# Redesigning an antibody Fv against an acidic helix and strand on a bacterial nitroreductase

This site sets two chemical demands at once. One part is a helix crowded with acidic side chains, with greasy ones set among them; the other is a strand edge that offers backbone groups and aromatic surface. A binder has to answer the negative charge without giving up its nonpolar contacts. The target is nitroreductase, a bacterial enzyme, and the binder is an antibody Fv, a heavy-chain and a light-chain variable domain.

No laboratory binding data inform this review: the structures and the effects described are all computed.

Target, nitroreductase: MNLKELIRSRRTIHQFKDEPVSWDLVEEALELSLWAPNHKLTEPWRYISANPEQRQQLVDLAVDLKKQKESEFSETKEKALRKKLSAPAHWIFLGISKSADPRTFEEDQATMACSVQIISLVLWEKGIGTKWSTGKFSIHPETYKILDISPDEIYLMGVLFIGIPDLIPAPPKKKAPGTFW

Starting Fv, heavy chain then light chain: VH: EVQLQESGPSLVKPSQTLSLTCSVTGDSFGSKTSSWIRKFPGNKLEYMGYIFAFFQNQYHPSLKSRISITRDTSKNQHYLQLSSVTTEDTATYYCANSIRDYWGEGTLVTVSA VL: DIVLTQSPATLSVTPGDSVSLSCRASQSISRALHWYQQKSHESPRLLIKYAKELLSGIPSRFSGSGSGTDFTLSINSVETEDFGMYFCQQKVFIFSTFGGGTKLEIK

Residues are numbered sequentially along each chain, not by an antibody scheme. On the target, the helix supplies W23, D24, E27, L30, E31 and L34, and the strand supplies W45 to I48, with S49 just beyond. In the starting model, heavy-chain F52, F54 and F55 covered the nonpolar surface. Heavy-chain R100 paired with target E31, and light-chain K91 with target D24.

## 1. Heavy-chain S31V/Q56N/Q58H

It is heavy-chain S31V/Q56N/Q58H whose consequences for binding are reported here: binding was predicted to improve, and all three edits went into the new parent. Q56 had only lain against target I48. N56 kept that contact and added hydrogen bonds to the strand, backbone to backbone with Y47 and from its side chain to the backbone of S49. H58 settled against S49, which Q58 had hardly reached. Position 31 had no lasting contact before or after, and heavy-chain K32 lost its salt bridge with target E43. The new polar contacts at the strand probably outweighed that loss, though the edits were not separated.

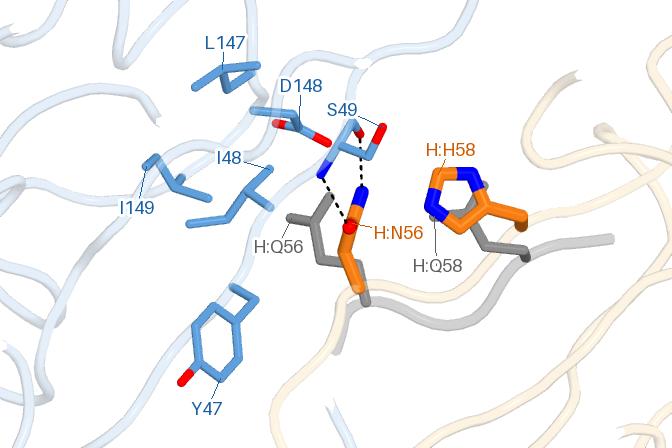
Heavy-chain Q56N and Q58H beside target Y47, I48 and S49, with the old side chains in gray, the new in orange and the target's residues in blue. Each close-up shows one of several predicted models, with close polar atoms joined by dashes; the discussion ignores those that don't recur across predictions.

## 2. Heavy-chain F29L/V31I/Y50F/F52P

What heavy-chain F29L/V31I/Y50F/F52P produced, where the target is concerned, was weaker predicted binding, so the parent stayed as it was. F52 had packed on target L30 and E31; P52 held neither. Y50 had rested on target E27, and F50, lacking the hydroxyl, only grazed it and W23. L29 and I31 made no more than glancing contacts. The likeliest reason is lost nonpolar cover over the helix, but four edits arrived together and none can be singled out.

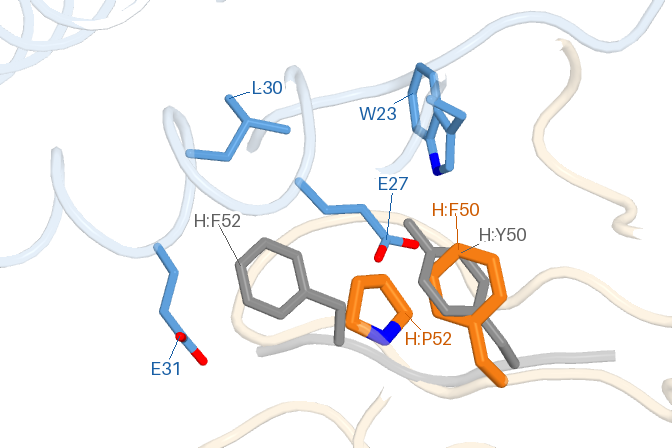
Heavy-chain Y50F and F52P with target W23, E27, L30 and E31.

## 3. Heavy-chain V31A/F54D, light-chain F95I

Basically, heavy-chain V31A/F54D with light-chain F95I pushed predicted binding nowhere much: it came out about level, and the parent was kept. That is surprising from the contacts. F54 had packed on target L34, E43 and W45 and shared a backbone hydrogen bond with Y47; D54 kept none of these and lay against R46 instead. Heavy-chain F55 also let go of W23 and S49. Attraction between D54 and the positively charged R46 may have offset part of the loss, but the contacts do not fully explain the result. Heavy-chain 31 and light-chain 95 had no lasting contact in either form.

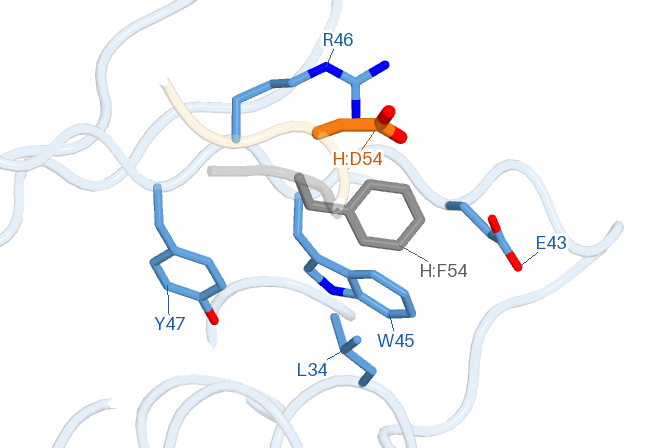
Heavy-chain F54D with target L34, E43, W45, R46 and Y47.

## 4. Heavy-chain F55L/I99R

In the event of heavy-chain F55L/I99R, affinity for the target was predicted to increase, and both edits were carried forward. L55 made fewer contacts than F55, keeping target W23 and Y47 but releasing L30, S49 and I92. I99 had placed a nonpolar side chain against target E27 and E31; R99 formed a salt bridge with E31. Nearby, heavy-chain R100 paired with D24. Matching positive charge to this acidic helix is the probable source of the gain, although the share due to F55L is unknown.

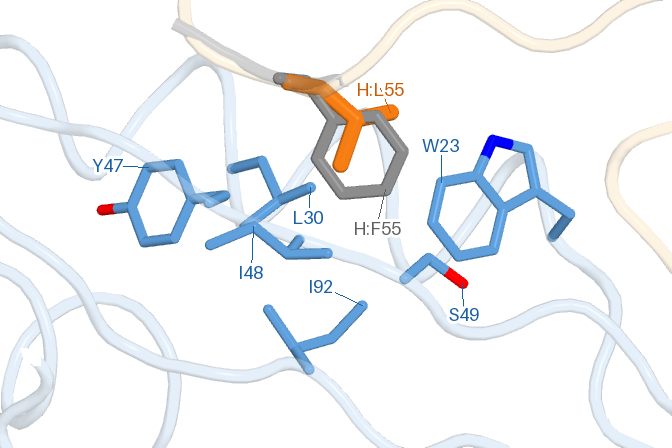
Heavy-chain F55L with target W23, L30, Y47, I48, S49 and I92.

## 5. Heavy-chain Y50L/R100Y, light-chain S28P

In the variant with heavy-chain Y50L/R100Y and light-chain S28P, the binder's predicted hold on the target was weaker, and the parent did not change. Y50 had hydrogen-bonded to target W23 and E27; L50, with no polar group to offer, merely brushed them. R100 had a salt bridge with D24, and Y100 had no lasting contact. Light-chain 28 sat at the fringe near P20 either way. Losing polar and charged partners on the helix probably accounts for the drop, with the split between positions 50 and 100 unresolved.

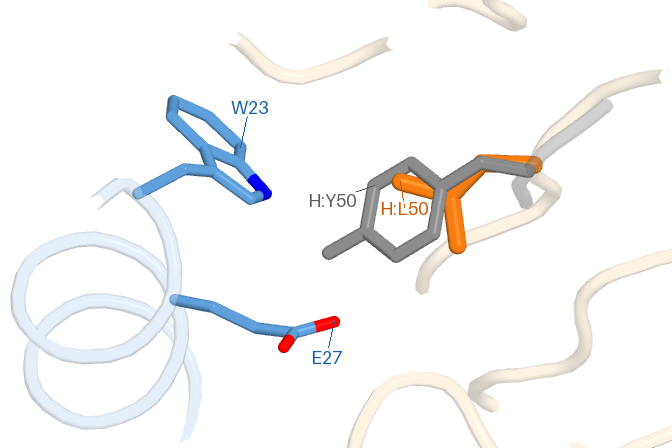
Heavy-chain Y50L with target W23 and E27.

## 6. Heavy-chain F52L/N56Y/S98E, light-chain F93I

Consider heavy-chain F52L/N56Y/S98E with light-chain F93I. Relative to the parent, which was retained, the predicted affinity was lowered. Y56 actually gained surface, packing on target R46, I48 and I154 while still hydrogen-bonding to the strand. L52 kept L30 and E31 but lost E27. S98 had hydrogen-bonded to E27, whereas E98 made no lasting contact, and heavy-chain R100 lost its salt bridge with D24. A plausible reason is that E98 brought negative charge towards a helix that already has plenty. Light-chain 93 barely met W23 in either form.

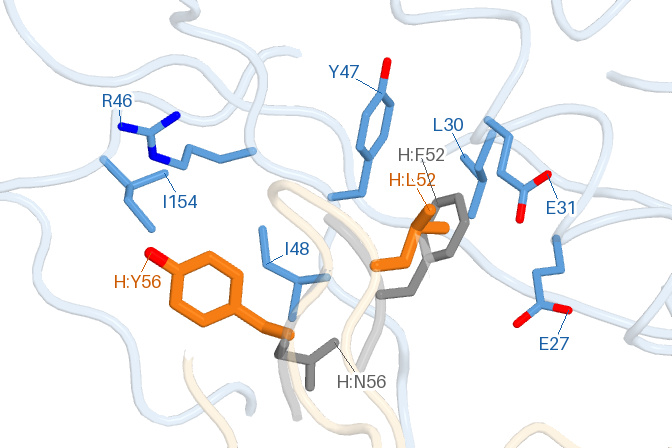
Heavy-chain F52L and N56Y with target E27, L30, E31, R46, Y47, I48 and I154.

## 7. Heavy-chain F54Y/L55T

Heavy-chain F54Y/L55T is the next variant, and its predicted binding worsened; the parent stood. Y54 kept every contact of F54 and added a hydrogen bond to target E43. T55 held on to Y47 but lost W23, the aromatic residue that L55 had covered. The smaller, more polar threonine may therefore be the weak point, but the pair was tested only together.

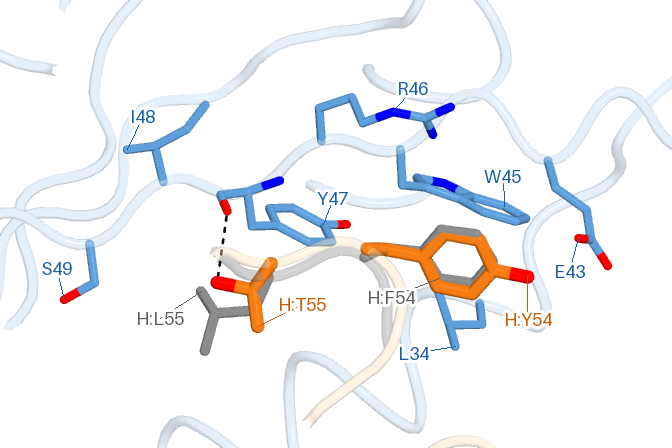
Heavy-chain F54Y and L55T with target L34, E43, W45, R46, Y47, I48 and S49.

## 8. Heavy-chain L55D/N56D

What heavy-chain L55D/N56D produced was much weaker predicted binding, and neither edit was kept. D55 gave up the nonpolar contacts with target W23 and Y47 and only skimmed R46. D56 still hydrogen-bonded to S49 but lost Y47 and I48, and the neighboring F54 lost its own backbone bond to Y47. Charged, water-loving side chains are a poor match for the nonpolar surface L55 had covered, which probably explains much of the fall.

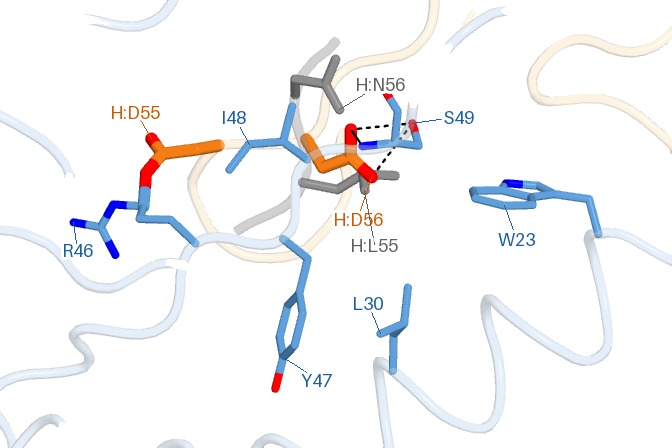
Heavy-chain L55D and N56D with target W23, L30, R46, Y47, I48 and S49.

## 9. Heavy-chain F52N, light-chain S28K

Basically, heavy-chain F52N with light-chain S28K pushed predicted binding sharply downward, and the parent remained. F52 had packed on target E27, L30 and E31, while N52 only touched E27. Heavy-chain F54 shifted as well, losing E43 and its backbone bond to Y47. Light-chain 28 stayed at the margin near P20 in both forms. Replacing a large nonpolar side chain with a small polar one is the likelier cause, though K28 was not tested apart from it.

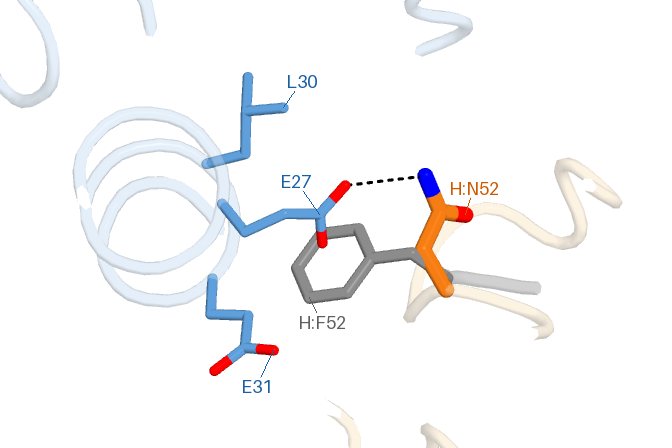
Heavy-chain F52N with target E27, L30 and E31.

## 10. Heavy-chain N56M, light-chain I29F/K91N

In the event of heavy-chain N56M with light-chain I29F/K91N, affinity was predicted to fall a long way, and the parent was retained. M56 packed on target R46, I48 and I154 but lost the side-chain hydrogen bond to the backbone of S49. Light-chain K91 had a salt bridge with D24; N91, being uncharged, could offer only a hydrogen bond. Light-chain F29 still just grazed P20. Loss of the positive charge may have contributed, but the three edits cannot be ranked.

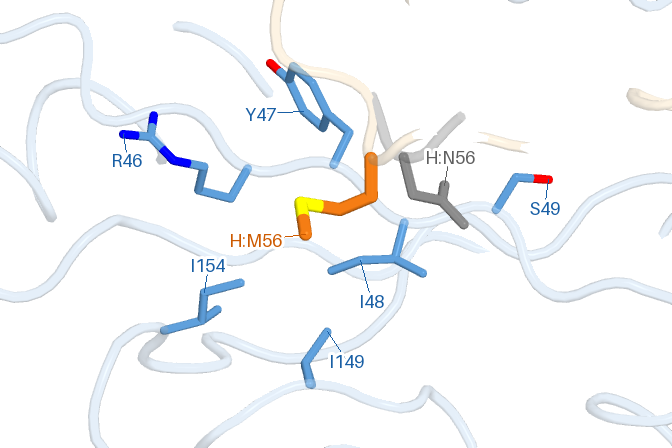
Heavy-chain N56M with target R46, Y47, I48, S49, I149 and I154.

## 11. Heavy-chain T33S/F52M, light-chain K91P/S96R

In the variant with heavy-chain T33S/F52M and light-chain K91P/S96R, the binder's predicted hold on the target was stronger, and all four edits entered the parent. S33 gained a hydrogen bond to target E27, and M52 kept the nonpolar cover over E27, L30 and E31. P91 gave up the salt bridge of K91 with D24 but retained a backbone hydrogen bond with W23. R96, where S96 had no lasting contact, formed salt bridges with D24 and E27. The positive charge thus moved rather than vanished, and its reach to two acids is a reasonable explanation for the gain.

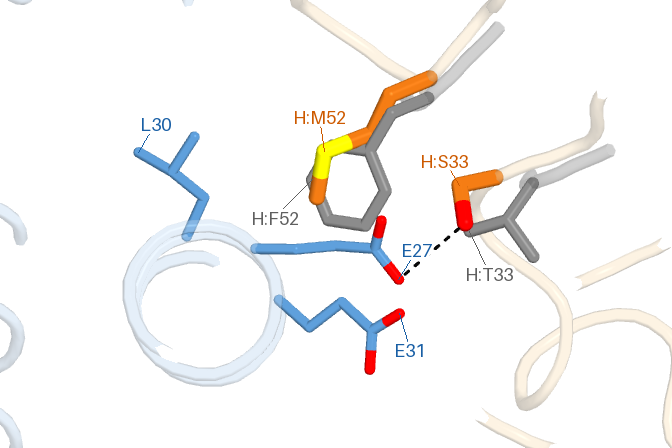
Heavy-chain T33S and F52M with target E27, L30 and E31.

## 12. Heavy-chain N57P/S98T, light-chain K52S

Consider heavy-chain N57P/S98T with light-chain K52S. Relative to the parent, which was kept, predicted affinity was neither clearly raised nor lowered. None of the three positions had a lasting contact with the target before or after, which probably explains why so little changed.

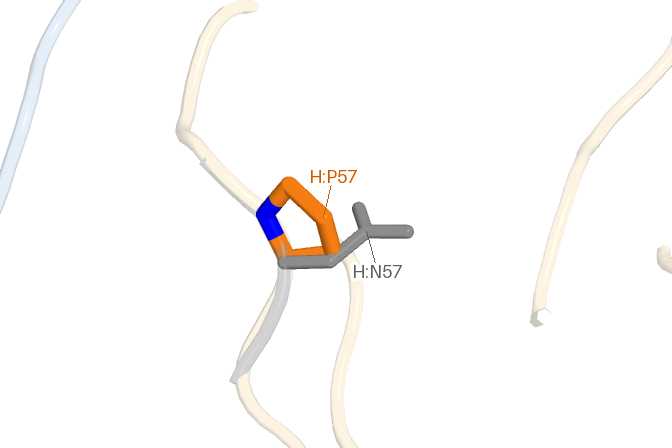
Heavy-chain N57P, with no target residue close enough to be drawn.

## 13. Heavy-chain F54L/L55A

It is heavy-chain F54L/L55A whose consequences are reported here: predicted binding worsened, and the parent held its place. L54 still packed on target L34, W45 and Y47 but lost E43. A55 kept Y47 and lost W23. Heavy-chain Y50 also lost its hydrogen bond to E27. Both edits shortened nonpolar side chains, so reduced cover is the likely reason, without showing which mattered more.

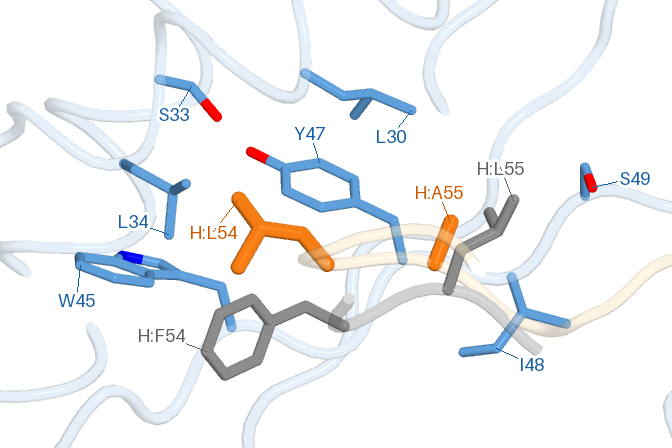
Heavy-chain F54L and L55A with target L30, S33, L34, W45, Y47, I48 and S49.

## 14. Heavy-chain F29Y/Y50K, light-chain P91D/V92F

What heavy-chain F29Y/Y50K with light-chain P91D/V92F produced was weaker predicted binding, so the parent was unchanged. Several contacts looked favorable: Y29 reached target W35, K50 formed a salt bridge with E27, and F92 packed on P20 and H90. But K50 lost W23, and D91, despite new hydrogen bonds, stood close to D24 with the same negative charge. That repulsion may have helped to weaken the variant, though it was not isolated.

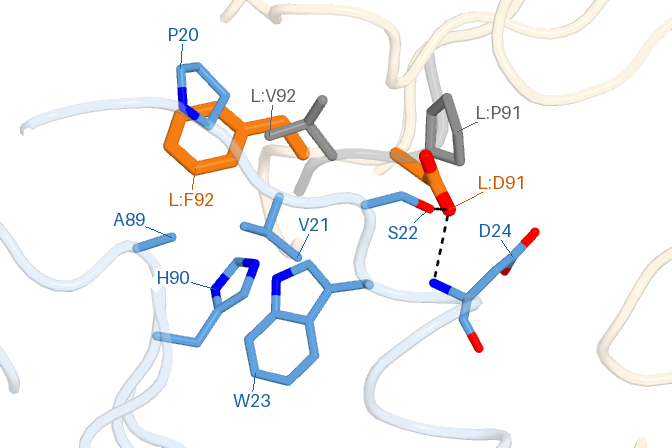
Light-chain P91D and V92F with target P20, V21, S22, W23, D24, A89 and H90.

## 15. Heavy-chain F54W/N97T/R99K, light-chain S30L

Basically, heavy-chain F54W/N97T/R99K with light-chain S30L pushed predicted binding steeply downward, and none of it was adopted. W54 kept all the contacts of F54, and light-chain L30 still packed on target P20. The clear change was at 99: R99 had salt bridges with E27, E28 and E31, while K99 only brushed the first two. Heavy-chain R100 lost its pairing with E31 too. Lysine carries the same charge, so arginine's broader charged group may be what serves several acids at once.

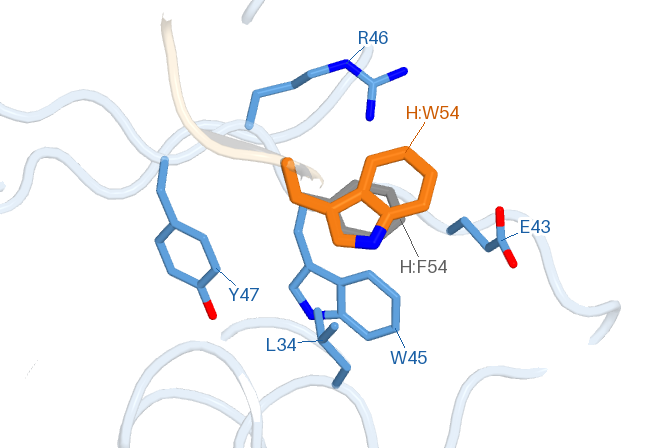
Heavy-chain F54W with target L34, E43, W45, R46 and Y47.

## 16. Heavy-chain Y50M/L55Q, light-chain F93Q/I94N

In the event of heavy-chain Y50M/L55Q with light-chain F93Q/I94N, affinity was predicted to drop severely, and the parent was kept. M50 retained packing on target E27 but lost the hydrogen bonds to W23 and E27. Q55 exchanged the nonpolar contact with W23 and Y47 for a slight touch on R46 and Y47. Light-chain 93 and 94 met W23 much as before. Polarity seems to have been lost where it was useful and added where it was not, though the four edits came as a set.

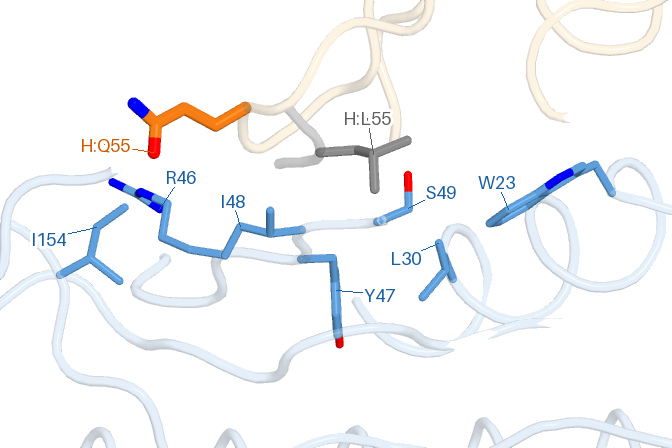
Heavy-chain L55Q with target W23, L30, R46, Y47, I48, S49 and I154.

## 17. Heavy-chain K32Y/S33Y, light-chain R96L

In the variant with heavy-chain K32Y/S33Y and light-chain R96L, the binder's predicted hold on the target was far weaker, and the parent again stayed in place. K32 had packed on target E31, and Y32 had no lasting contact. S33 had hydrogen-bonded to E27, which Y33 scarcely touched. R96 lost both salt bridges on becoming leucine, and heavy-chain R99 came away from D24 and E27. Removing two positive charges beside an acidic helix is the probable reason.

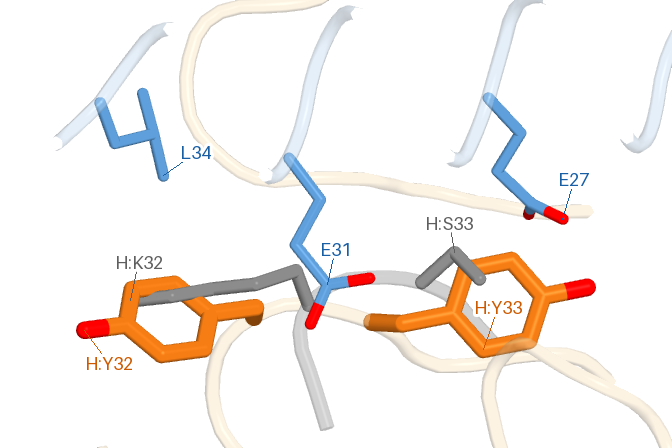
Heavy-chain K32Y and S33Y with target E27, E31 and L34.

## The final design

The best design overall was the parent set by heavy-chain T33S/F52M with light-chain K91P/S96R, built on the earlier S31V/Q56N/Q58H and F55L/I99R. It is predicted to bind far better than the starting Fv.

Final Fv, heavy chain then light chain: VH: EVQLQESGPSLVKPSQTLSLTCSVTGDSFGVKSSSWIRKFPGNKLEYMGYIMAFLNNHYHPSLKSRISITRDTSKNQHYLQLSSVTTEDTATYYCANSRRDYWGEGTLVTVSA VL: DIVLTQSPATLSVTPGDSVSLSCRASQSISRALHWYQQKSHESPRLLIKYAKELLSGIPSRFSGSGSGTDFTLSINSVETEDFGMYFCQQPVFIFRTFGGGTKLEIK

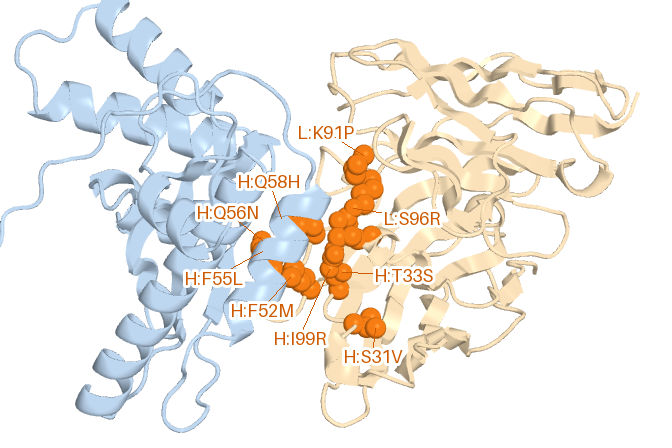
The whole final complex, with the target in pale blue, the binder in pale orange and the side chains that differ from the start as orange spheres.

## What this target wants from a binder

The predictions favor positive charge facing the helix acids D24, E27, E28 and E31. Arginine at heavy-chain 99 and light-chain 96 fills that role, with heavy-chain R100 in support. Lysine at 99 and leucine at 96 appeared only in much weaker variants. Light-chain 91 need not be charged if 96 is arginine, but aspartate there is a risk.

Between the charges, the predictions favor nonpolar cover. Methionine suits heavy-chain 52, where proline, leucine and asparagine all came with losses. Leucine suits 55, against W23 and Y47; threonine, alanine, glutamine and aspartate each accompanied a decline. Phenylalanine at 54 is the safe choice, but the evidence is mixed, since aspartate there came out about level.

Small polar groups matter in a few places. Heavy-chain N56 bonds to the strand at Y47 and S49, and larger or charged replacements did not help. Heavy-chain Y50 touches W23 and E27, and no substitute did better, not even a lysine paired with E27. Serine at heavy-chain 33 reaches E27, where tyrosine did not.

What to avoid is added negative charge near the helix, and polar side chains where W23 needs cover. Most edits were tried in groups, so these preferences are best read as strong hints about positions, not proof for single residues.